Nanobody substitutions against bacterial dephospho-CoA kinase

Target, dephospho-CoA kinase: MNPTPDDAARIELAPYAIAWPARFKAEHILLRRAFAGAGVVIEHVGSTAVPGLAAKPIVDILLGAPELALIEARIPALEALGYTYVAKHEAVLPERRFFAKPAARPRSVHLHAVVYGSPFWKNHLAFRDALRAHPALAQEYHRLKLDLAARFGEDRERYTEAKAPFIERVLRAIGASSI

Starting nanobody (VHH), numbered sequentially along the chain: QVQLVESGGGLVQAGGSLRLSCAASGRKSTKYVMGWYRQAPGKQRELVAAIYLSGITTYGDFVKGRFTISRGNAKNTVYLQMNSLSVEDTAVYYCAARHGYYELVNAYDPENYQYWGQGTQVTVSS

Co-folded model of the target and the binder:
Amino acid sequence: MNPTPDDAARIELAPYAIAWPARFKAEHILLRRAFAGAGVVIEHVGSTAVPGLAAKPIVDILLGAPELALIEARIPALEALGYTYVAKHEAVLPERRFFAKPAARPRSVHLHAVVYGSPFWKNHLAFRDALRAHPALAQEYHRLKLDLAARFGEDRERYTEAKAPFIERVLRAIGASSI
Amino acid sequence: QVQLVESGGGLVQAGGSLRLSCAASGRKSTKYVMGWYRQAPGKQRELVAAIYLSGITTYGDFVKGRFTISRGNAKNTVYLQMNSLSVEDTAVYYCAARHGYYELVNAYDPENYQYWGQGTQVTVSS
């Protein structure tokens, strides 16, 4: 008997794959060409950037530009590389430009383009670096994600938001509460 | 874009309770993570509580179960029920809102919040 279509919506985590940093490196080369002369910084972020950490098999790339207009000027070049510009969340996330690849689902790459040094930029790198530096913390995050996927795997919004207390605790511990 | 209006502050005796309200208005005012910060004289602004779109909540360490954040049925209003108040809770309480789409947010850094109310004074007398 075939599973119901609703079973396919469940959050699924894959074991860490060395193909993830290799995919980032391949995309990094293409992105540097597309942003030549724009003064951008390009980083592998998210769980696929943490060795040994299980993740949804989507490589997250963080691109920091001096200003959003430079990112917007490169939309045609990104589309030529197979990225799709996804604008639907900009009303609530005006500081980010988001792209996904390939155009057809499932996606294998998410590109988050922001202003360099913005809170989005800083928080993503700080969280990644904390998990890279502290394997016990990364294992705690892994167990949390497995528990949340089991409890909320059919509610993507709740799954995503239920990670927030852990993420906020980690970011607070690095001293990000300075004003 | 979004305006936040606090109400419910005032003077209360130690051991007492207050309920703060914050109404958000403007485009997509129901789509924000909302919360409360407080600032006592000479101190830095600190997180009291935040509530996500899904209803997940987080609290500052000093709250220790005394305060409860909740969201109204219309989703553009949040409440802070403050019980067992002490003199140390005397501060200006600010409503704050931030975009809910971000997964990685440091709730203890006010730079992550885009909108702020003008604040409401809470004074706890001994």
């Amino acid at each position: 008997m075939n599973p119901t279509p609703d079973d396919a919506a469940r959050i699924e985590l894959a074991p860490y794959a060395i193909a993830w940093p290799a995919r980032f490196k391949a995309e990094h080369i293409l992105l540097r060409r597309a942003f030549a002369g724009a003064g951008v910084v390009i980083e592998h972020v998210g769980s696929t950037a943490v060795p040994g950490l299980a993740a949804k098999p989507i490589v997250d790339i963080l691109l920091g530009a001096p200003e959003l207009a430079l990112i917007e000027a490169r939309i045609p070049a990104l589309e030529a590389l197979g990225y799709t510009y996804v604008a639907k969340h900009e009303a609530v996330l005006p500081e980010r430009r988001f792209f996904a690849k390939p155009a057809a689902r499932p996606r294998s790459v998410h590109l988050h383009a922001v202003v360099y040094g913005s809170p989005f930029w800083k928080n993503h790198l700080a969280f990644r670096d904390a998990l890279r530096a502290h394997p016990a913390l990364a294992q705690e995050y892994h167990r949390l994600k497995l528990d949340l996927a089991a409890r909320f795997g059919e509610d993507r919004e709740r799954y995503t938001e239920a990670k927030a207390p852990f993420i906020e605790r980690v970011l607070r511990a690095i001293g990000a509460s300075s004003i | 874009q979004v305006q936040l209006v606090e109400s419910g502050g005032g003077l209360v005796q130690a051991g007492g309770s207050l309920r703060l309200s914050c109404a958000a208005s403007g485009r997509k005012s129901t789509k924000y993570v909302m919360g409360w910060y407080r600032q006592a004289p000479g101190k830095q602004r600190e997180l009291v509580a935040a509530i996500y779109l899904s209803g997940i909540t987080t609290y500052g360490d000093f709250v220790k179960g005394r305060f409860t954040i909740s969201r109204g049925n219309a989703k553009n209003t949040v409440y802070l029920q403050m019980n067992s108040l002490s003199v140390e809770d005397t501060a200006v309480y600010y409503c704050a809102a931030r975009h809910g789409y971000y997964e990685l947010v440091n709730a203890y850094d006010p730079e992550n919040y885009q909108y702020w109310g003008q604040g409401t004074q809470v004074t706890v007398s001994s």

All structures and effects on binding described here were computed, not measured.

1. L53S/L104I was predicted to improve binding over the starting design and became the baseline. In CDR2, Leu53 had hydrogen-bonded to target Glu161 through its backbone, and Ser53 also bonded to that residue. A small polar side chain plausibly suited the acidic neighbour better. In CDR3, Ile104 lay against the same target residues as the leucine had: Asn123, His124, Phe127 and Ile167. Neither substitution could be credited alone.

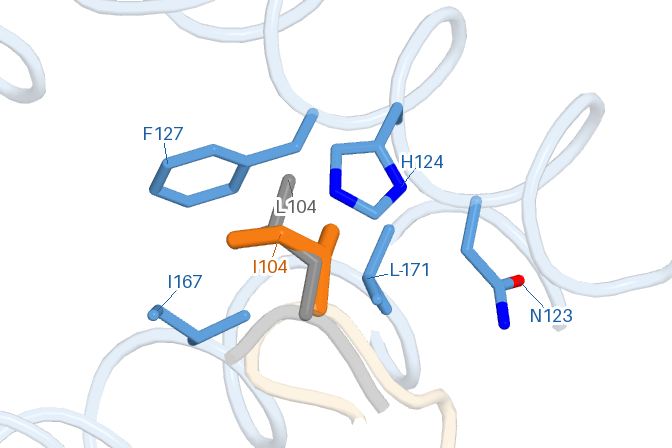
L104I, with the old side chain in gray, the new one in orange, and target Asn123, His124, Phe127, Ile167 and Leu171 in blue. In every panel, a dashed line is a polar contact in that particular model; some don't hold up in repeat predictions, and the text doesn't count them.

2. I56H/N106I left predicted binding about the same and was not kept. In CDR2, Ile56 had touched target Glu161, Ala162 and Pro165, whereas His56 reached only Pro165, and binder Tyr52 and Ser54 lost contacts with Glu161. In CDR3, Ile106 retained the asparagine's contact with target Leu171 and added Asn123. The gain in one loop may have offset the losses in the other.

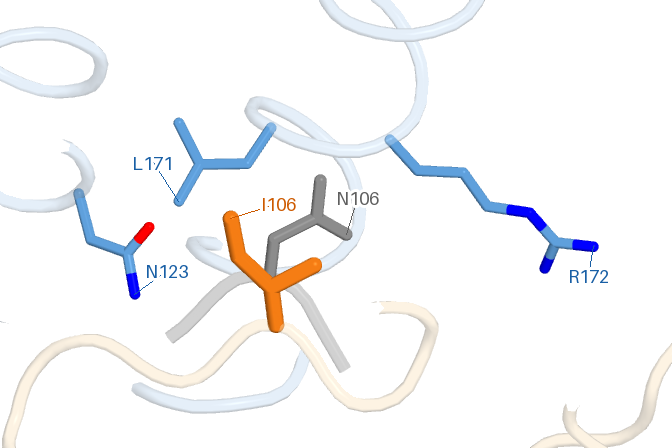
N106I beside target Asn123, Leu171 and Arg172.

3. Y52Q/T58S had little predicted effect on binding, so the baseline stood. Tyr52 in CDR2 had rested against target Glu161 and Ala164 and hydrogen-bonded to Glu168, but Gln52 kept only the Glu161 contact. Binder Ser58 formed a hydrogen bond to Glu168, which the threonine had only grazed, so one hydroxyl may have stood in for another.

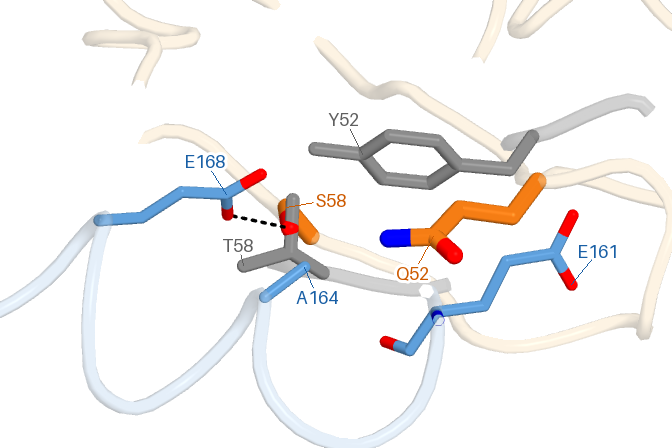
Y52Q/T58S with target Glu161, Ala164 and Glu168.

4. A107Y/Y108W was predicted neither to improve nor to impair binding and was set aside. In CDR3, Tyr107 touched target Glu168 as the alanine had. Trp108 stayed against target Arg172, but traded the tyrosine's hydrogen bond there for a bond and packing with Glu168. The nanobody shifted, bringing its Ser54 to target Arg158 while its Tyr102 and Asn112 lost their bonds to target Glu95 and Asn123, respectively. The extra bulk seemed to rearrange contacts without net benefit.

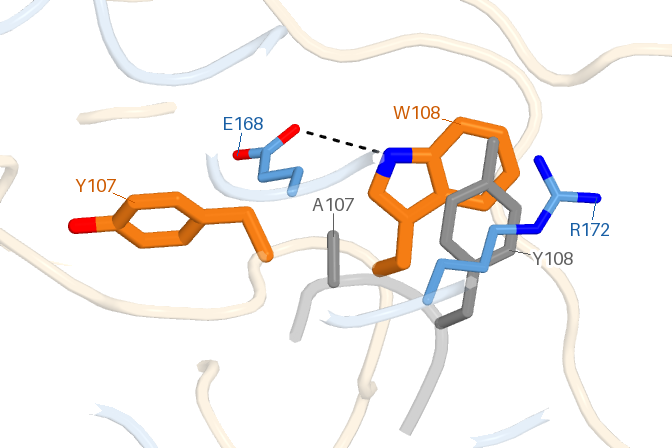
A107Y/Y108W next to target Glu168 and Arg172.

5. With T58R/E103Y, predicted binding stayed level, and the baseline was retained. Arg58 in CDR2 reached further than threonine, lying against target Pro165 and forming a salt bridge with Glu168. Tyr103 in CDR3 still touched target Thr160 but gave up the glutamate's salt bridge with Lys163. Binder Tyr101 also gained target Arg96, and binder Tyr102 lost Glu95. One ion pair may have compensated for the other.

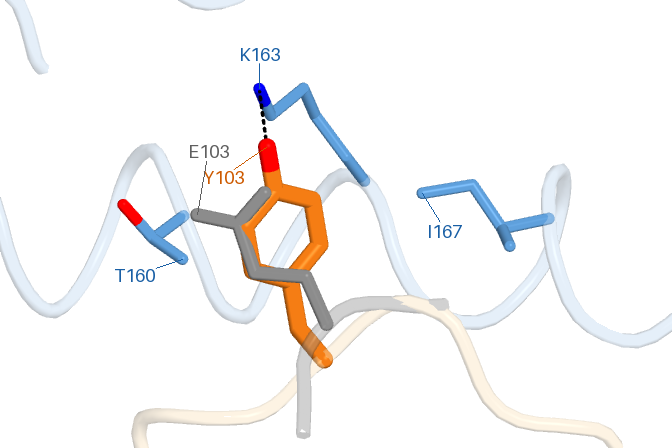
E103Y near target Thr160, Lys163 and Ile167.

6. Y52R/I104F made no appreciable difference to predicted binding and was dropped. Binder Arg52 replaced the hydrogen bond to target Glu168 with a salt bridge but no longer touched Ala164. Binder Phe104 stayed against target His124, Phe127 and Ile167, and met Asn123 through a backbone hydrogen bond instead of packing. Binder Tyr102 and Tyr108 lost their bonds to target Glu95 and Arg172. The largely hydrophobic patch apparently had room for a ring.

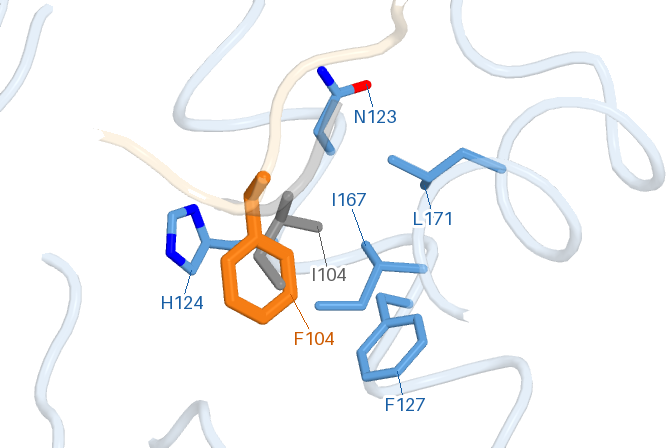
I104F among target Asn123, His124, Phe127 and Ile167.

7. K31L was predicted to leave binding much as it was and was not adopted. Lys31 in CDR1 had only brushed target Glu157, and Leu31 found no lasting partner. The binding pose moved, with binder Tyr32 meeting target Glu161 and binder Arg98 pairing with target Glu95. The lysine seemed to contribute little in this baseline.

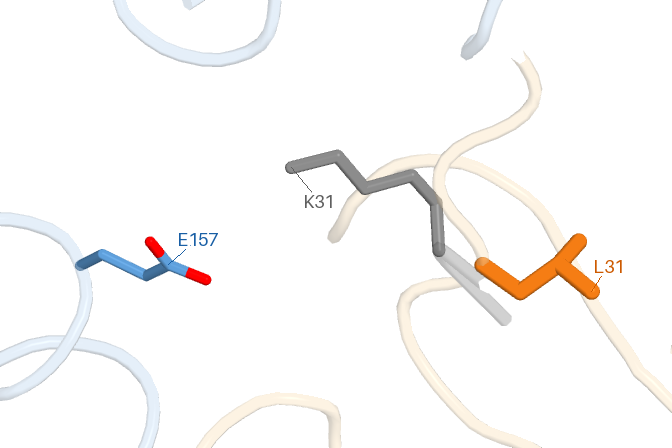
K31L and target Glu157.

8. I104L/Y108F was predicted to improve binding, and the baseline became L53S/Y108F. The restored Leu104 kept the contacts with target Asn123, His124, Phe127 and Ile167 and added a backbone hydrogen bond to Asn123. Phe108, lacking a hydroxyl, lost the bond to target Arg172 but lay against both Arg172 and Glu168. Among other changes, binder Ala107 gained a backbone bond to Glu168, while binder Asn112 lost its bond to Asn123. The ring at 108 probably mattered more than its hydroxyl, although this mutant isolated neither substitution.

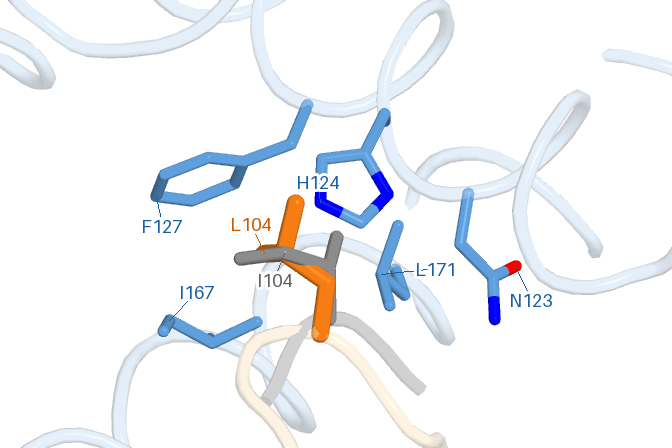
I104L among target Asn123, His124, Phe127 and Ile167.

9. G100L was predicted to impair binding and was discarded. Gly100 in CDR3 had made only glancing contact with target Val92. Leu100 reached target Glu157 and Glu161, but its neighbour Tyr101 came away from target Thr160 and Glu161, and binder Thr58 lost a hydrogen bond to Glu168. The new side chain may have competed with the tyrosine for space.

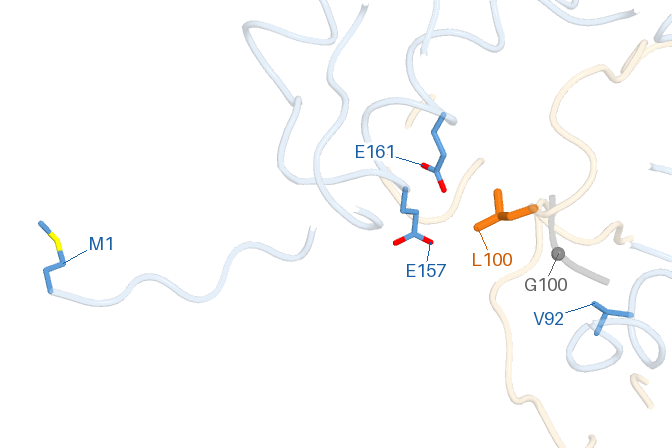
G100L with target Val92, Glu157 and Glu161.

10. G100V impaired predicted binding too, leaving the baseline in place. Val100 scarcely reached target Glu161, yet binder Tyr101 again left target Thr160 and Glu161, this time for His89. Taken with the leucine, this suggested that glycine's small size or backbone freedom helped position the adjacent ring.

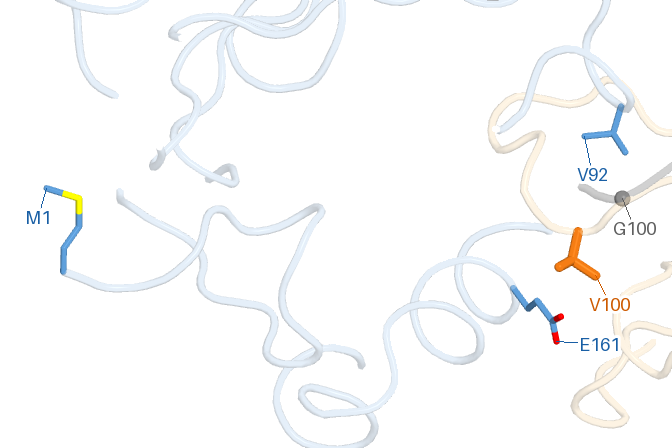
G100V near target Val92 and Glu161.

11. Y101A was predicted to impair binding and was not carried forward. Tyr101 in CDR3 had lain along a target helix, across Thr160, Glu161 and Ala164, whereas Ala101 had no persistent contact. Elsewhere, binder Ala107 exchanged its backbone bond to target Glu168 for packing. This single substitution pointed to the tyrosine itself, whose broad ring presumably covered surface that a methyl group could not.

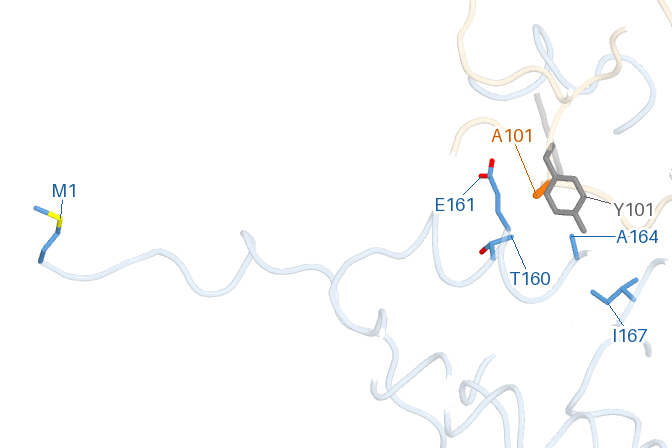
Y101A beside target Thr160, Glu161 and Ala164.

12. For T58I/Y101T, the prediction was impaired binding, and the baseline held. Binder Ile58 touched target Pro165 but could not replace the threonine's hydrogen bond to Glu168, and binder Tyr52 lost its bond to that glutamate as well. Thr101 gave up the tyrosine's helix contacts and only skimmed target Val92 and Leu93. Either substitution could have been responsible.

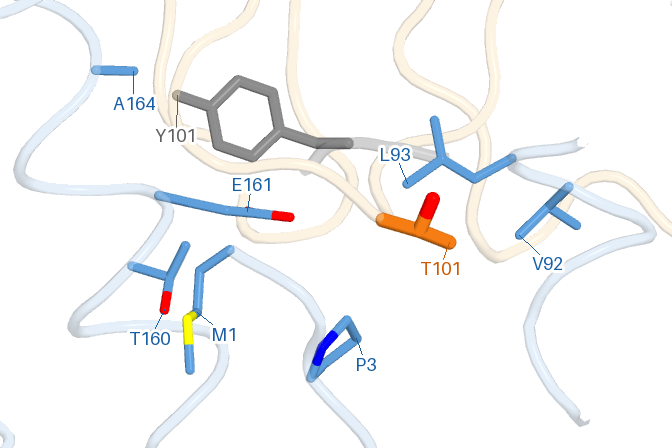
Y101T with target Val92, Leu93, Thr160, Glu161 and Ala164.

13. G100A/Y101G was computed to impair binding and was rejected. Binder Ala100 made marginal contact with target Val92 and Glu161, and Gly101 kept none of the tyrosine's contacts with Thr160, Glu161 and Ala164. As in Y101A, removing the ring could account for the result, so the effect of alanine at 100 remained unclear.

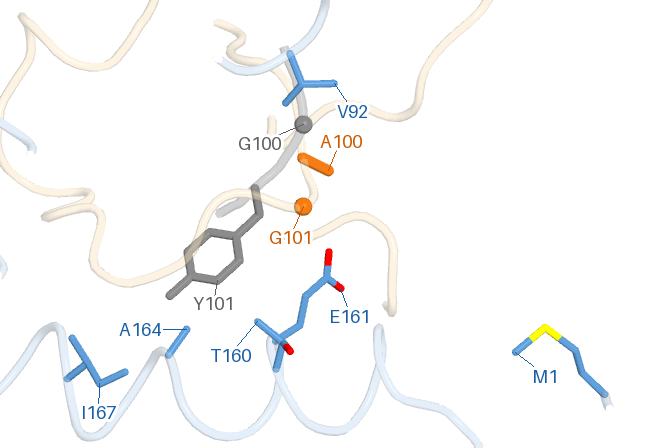
G100A/Y101G near target Val92, Thr160, Glu161 and Ala164.

14. V105F was predicted to improve binding and joined the baseline. Valine and phenylalanine at this CDR3 position both lay at the very edge of contact with target Asn123 and Glu168. Binder Thr58 gained packing against Glu168, while binder Ala107 lost its backbone bond to it. These contacts did not explain the improvement.

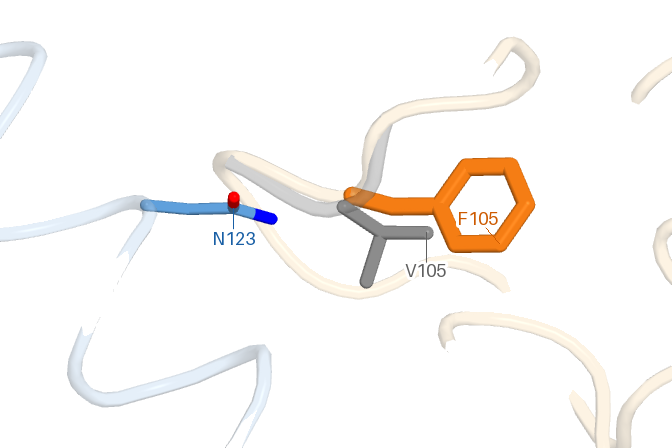
V105F and target Asn123.

15. E103D/N112Y was predicted to impair binding severely, and neither substitution was kept. In CDR3, the shorter Asp103 lost the glutamate's contact with target Thr160 and its salt bridge with Lys163, instead meeting Leu93 and Phe120 and hydrogen-bonding to His124. Tyr112 exchanged the asparagine's bond to target Asn123 for contacts with Leu93 and Glu95. The nanobody settled differently, and its Arg98 lost its links to target Val92 and Glu95. Conserving the charge at 103 did not preserve the loop's arrangement, though either change may have moved it.

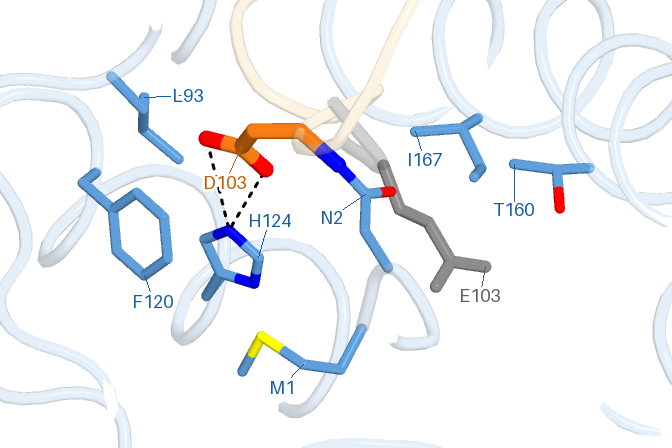
E103D with target Leu93, Phe120, His124 and Thr160.

16. K31D/Y102G greatly impaired predicted binding and was discarded. In this baseline, binder Lys31 had formed a salt bridge with target Glu157, whereas Asp31, of like charge to the glutamate, made no stable contact. Tyr102 in CDR3 had covered the hydrophobic target residues Leu93 and Phe120, but Gly102 merely grazed Thr160. Binder Arg98 and Tyr101 also lost contacts. The earlier tolerance of K31L made the missing ring the likelier cause, but charge repulsion could not be excluded.

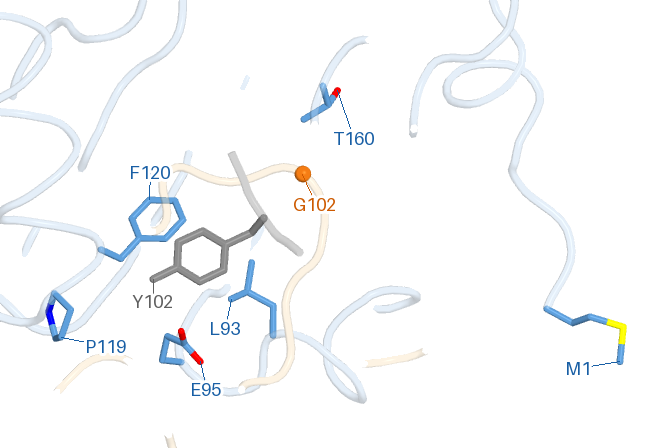
Y102G beside target Leu93, Phe120 and Thr160.

17. With Y102K/E103K, binding was predicted to be strongly impaired, so the baseline stayed. Binder Lys102 retained target Leu93 but lost Phe120. Binder Lys103 lost target Thr160 and Lys163 and hardly reached His124, while binder Tyr101 lifted off its helix. Since the same salt bridge had been lost without net harm in T58R/E103Y, repulsion from Lys163 or the loss of aromatic packing may have added to the cost here.

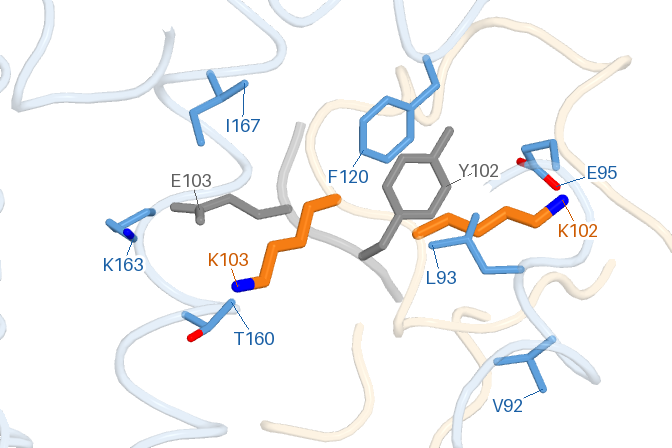
Y102K/E103K with target Leu93, Phe120, Thr160 and Lys163.

18. I56L/F108D was predicted to impair binding sharply and was not retained. Binder Ile56 had rested on target Glu161 and Ala162, and binder Phe108 on Glu168 and Arg172. The mutant could not be placed reliably on the target, so its contacts were unknown. Replacing a ring with a carboxylate beside Glu168 seemed the harsher change, but it was not tested alone.

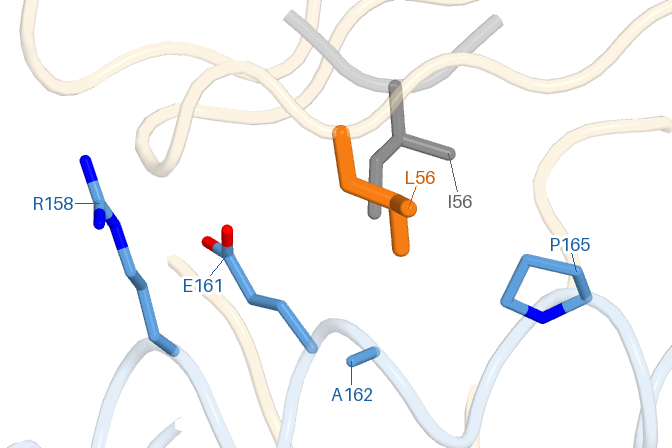
I56L near target Arg158, Glu161, Ala162 and Pro165.

The best design overall carried L53S/V105F/Y108F and was predicted to bind far better than the starting nanobody.

Final sequence: QVQLVESGGGLVQAGGSLRLSCAASGRKSTKYVMGWYRQAPGKQRELVAAIYSSGITTYGDFVKGRFTISRGNAKNTVYLQMNSLSVEDTAVYYCAARHGYYELFNAFDPENYQYWGQGTQVTVSS

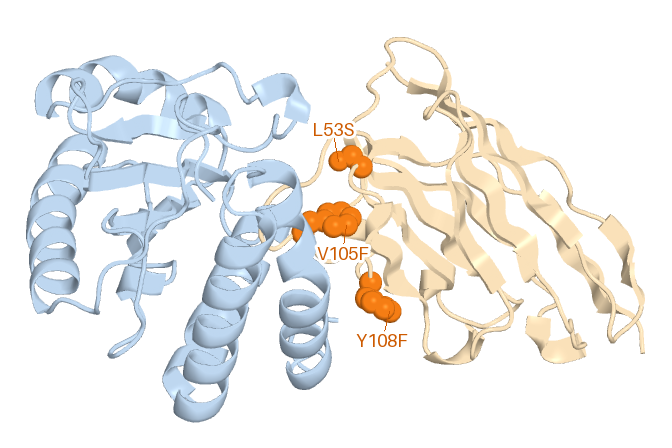
The final complex, with the target in pale blue, the nanobody in pale orange and the side chains that differ from the start as orange spheres.

Against this target, the predictions favored an aromatic and hydrophobic CDR3: Tyr101 along target Thr160, Glu161 and Ala164; Tyr102 over target Leu93 and Phe120; Leu104 against target His124, Phe127 and Ile167; and Phe108 across target Glu168 and Arg172. Isoleucine and phenylalanine appeared tolerable at 104, as did other aromatic rings at 108. Glycine was preferred at 100, and phenylalanine over valine at 105, the latter for no evident structural reason.

Around that core, the favored design offered small polar residues at 53 and 54 near target Glu161, and hydrogen-bond donors at 52 and 58 for target Glu168. Its Lys31, Asp61, Arg98, Glu103 and Glu111 paired with target Glu157, Arg172, Glu95, Lys163 and Lys122, respectively, though none of these pairs was shown to be essential. The predictions argued most directly against bulk at binder position 100 and a small side chain at 101. On the less certain evidence of double mutants, they also disfavored removing the ring at 102, shortening Glu103 or reversing its charge, and placing an acid at 108.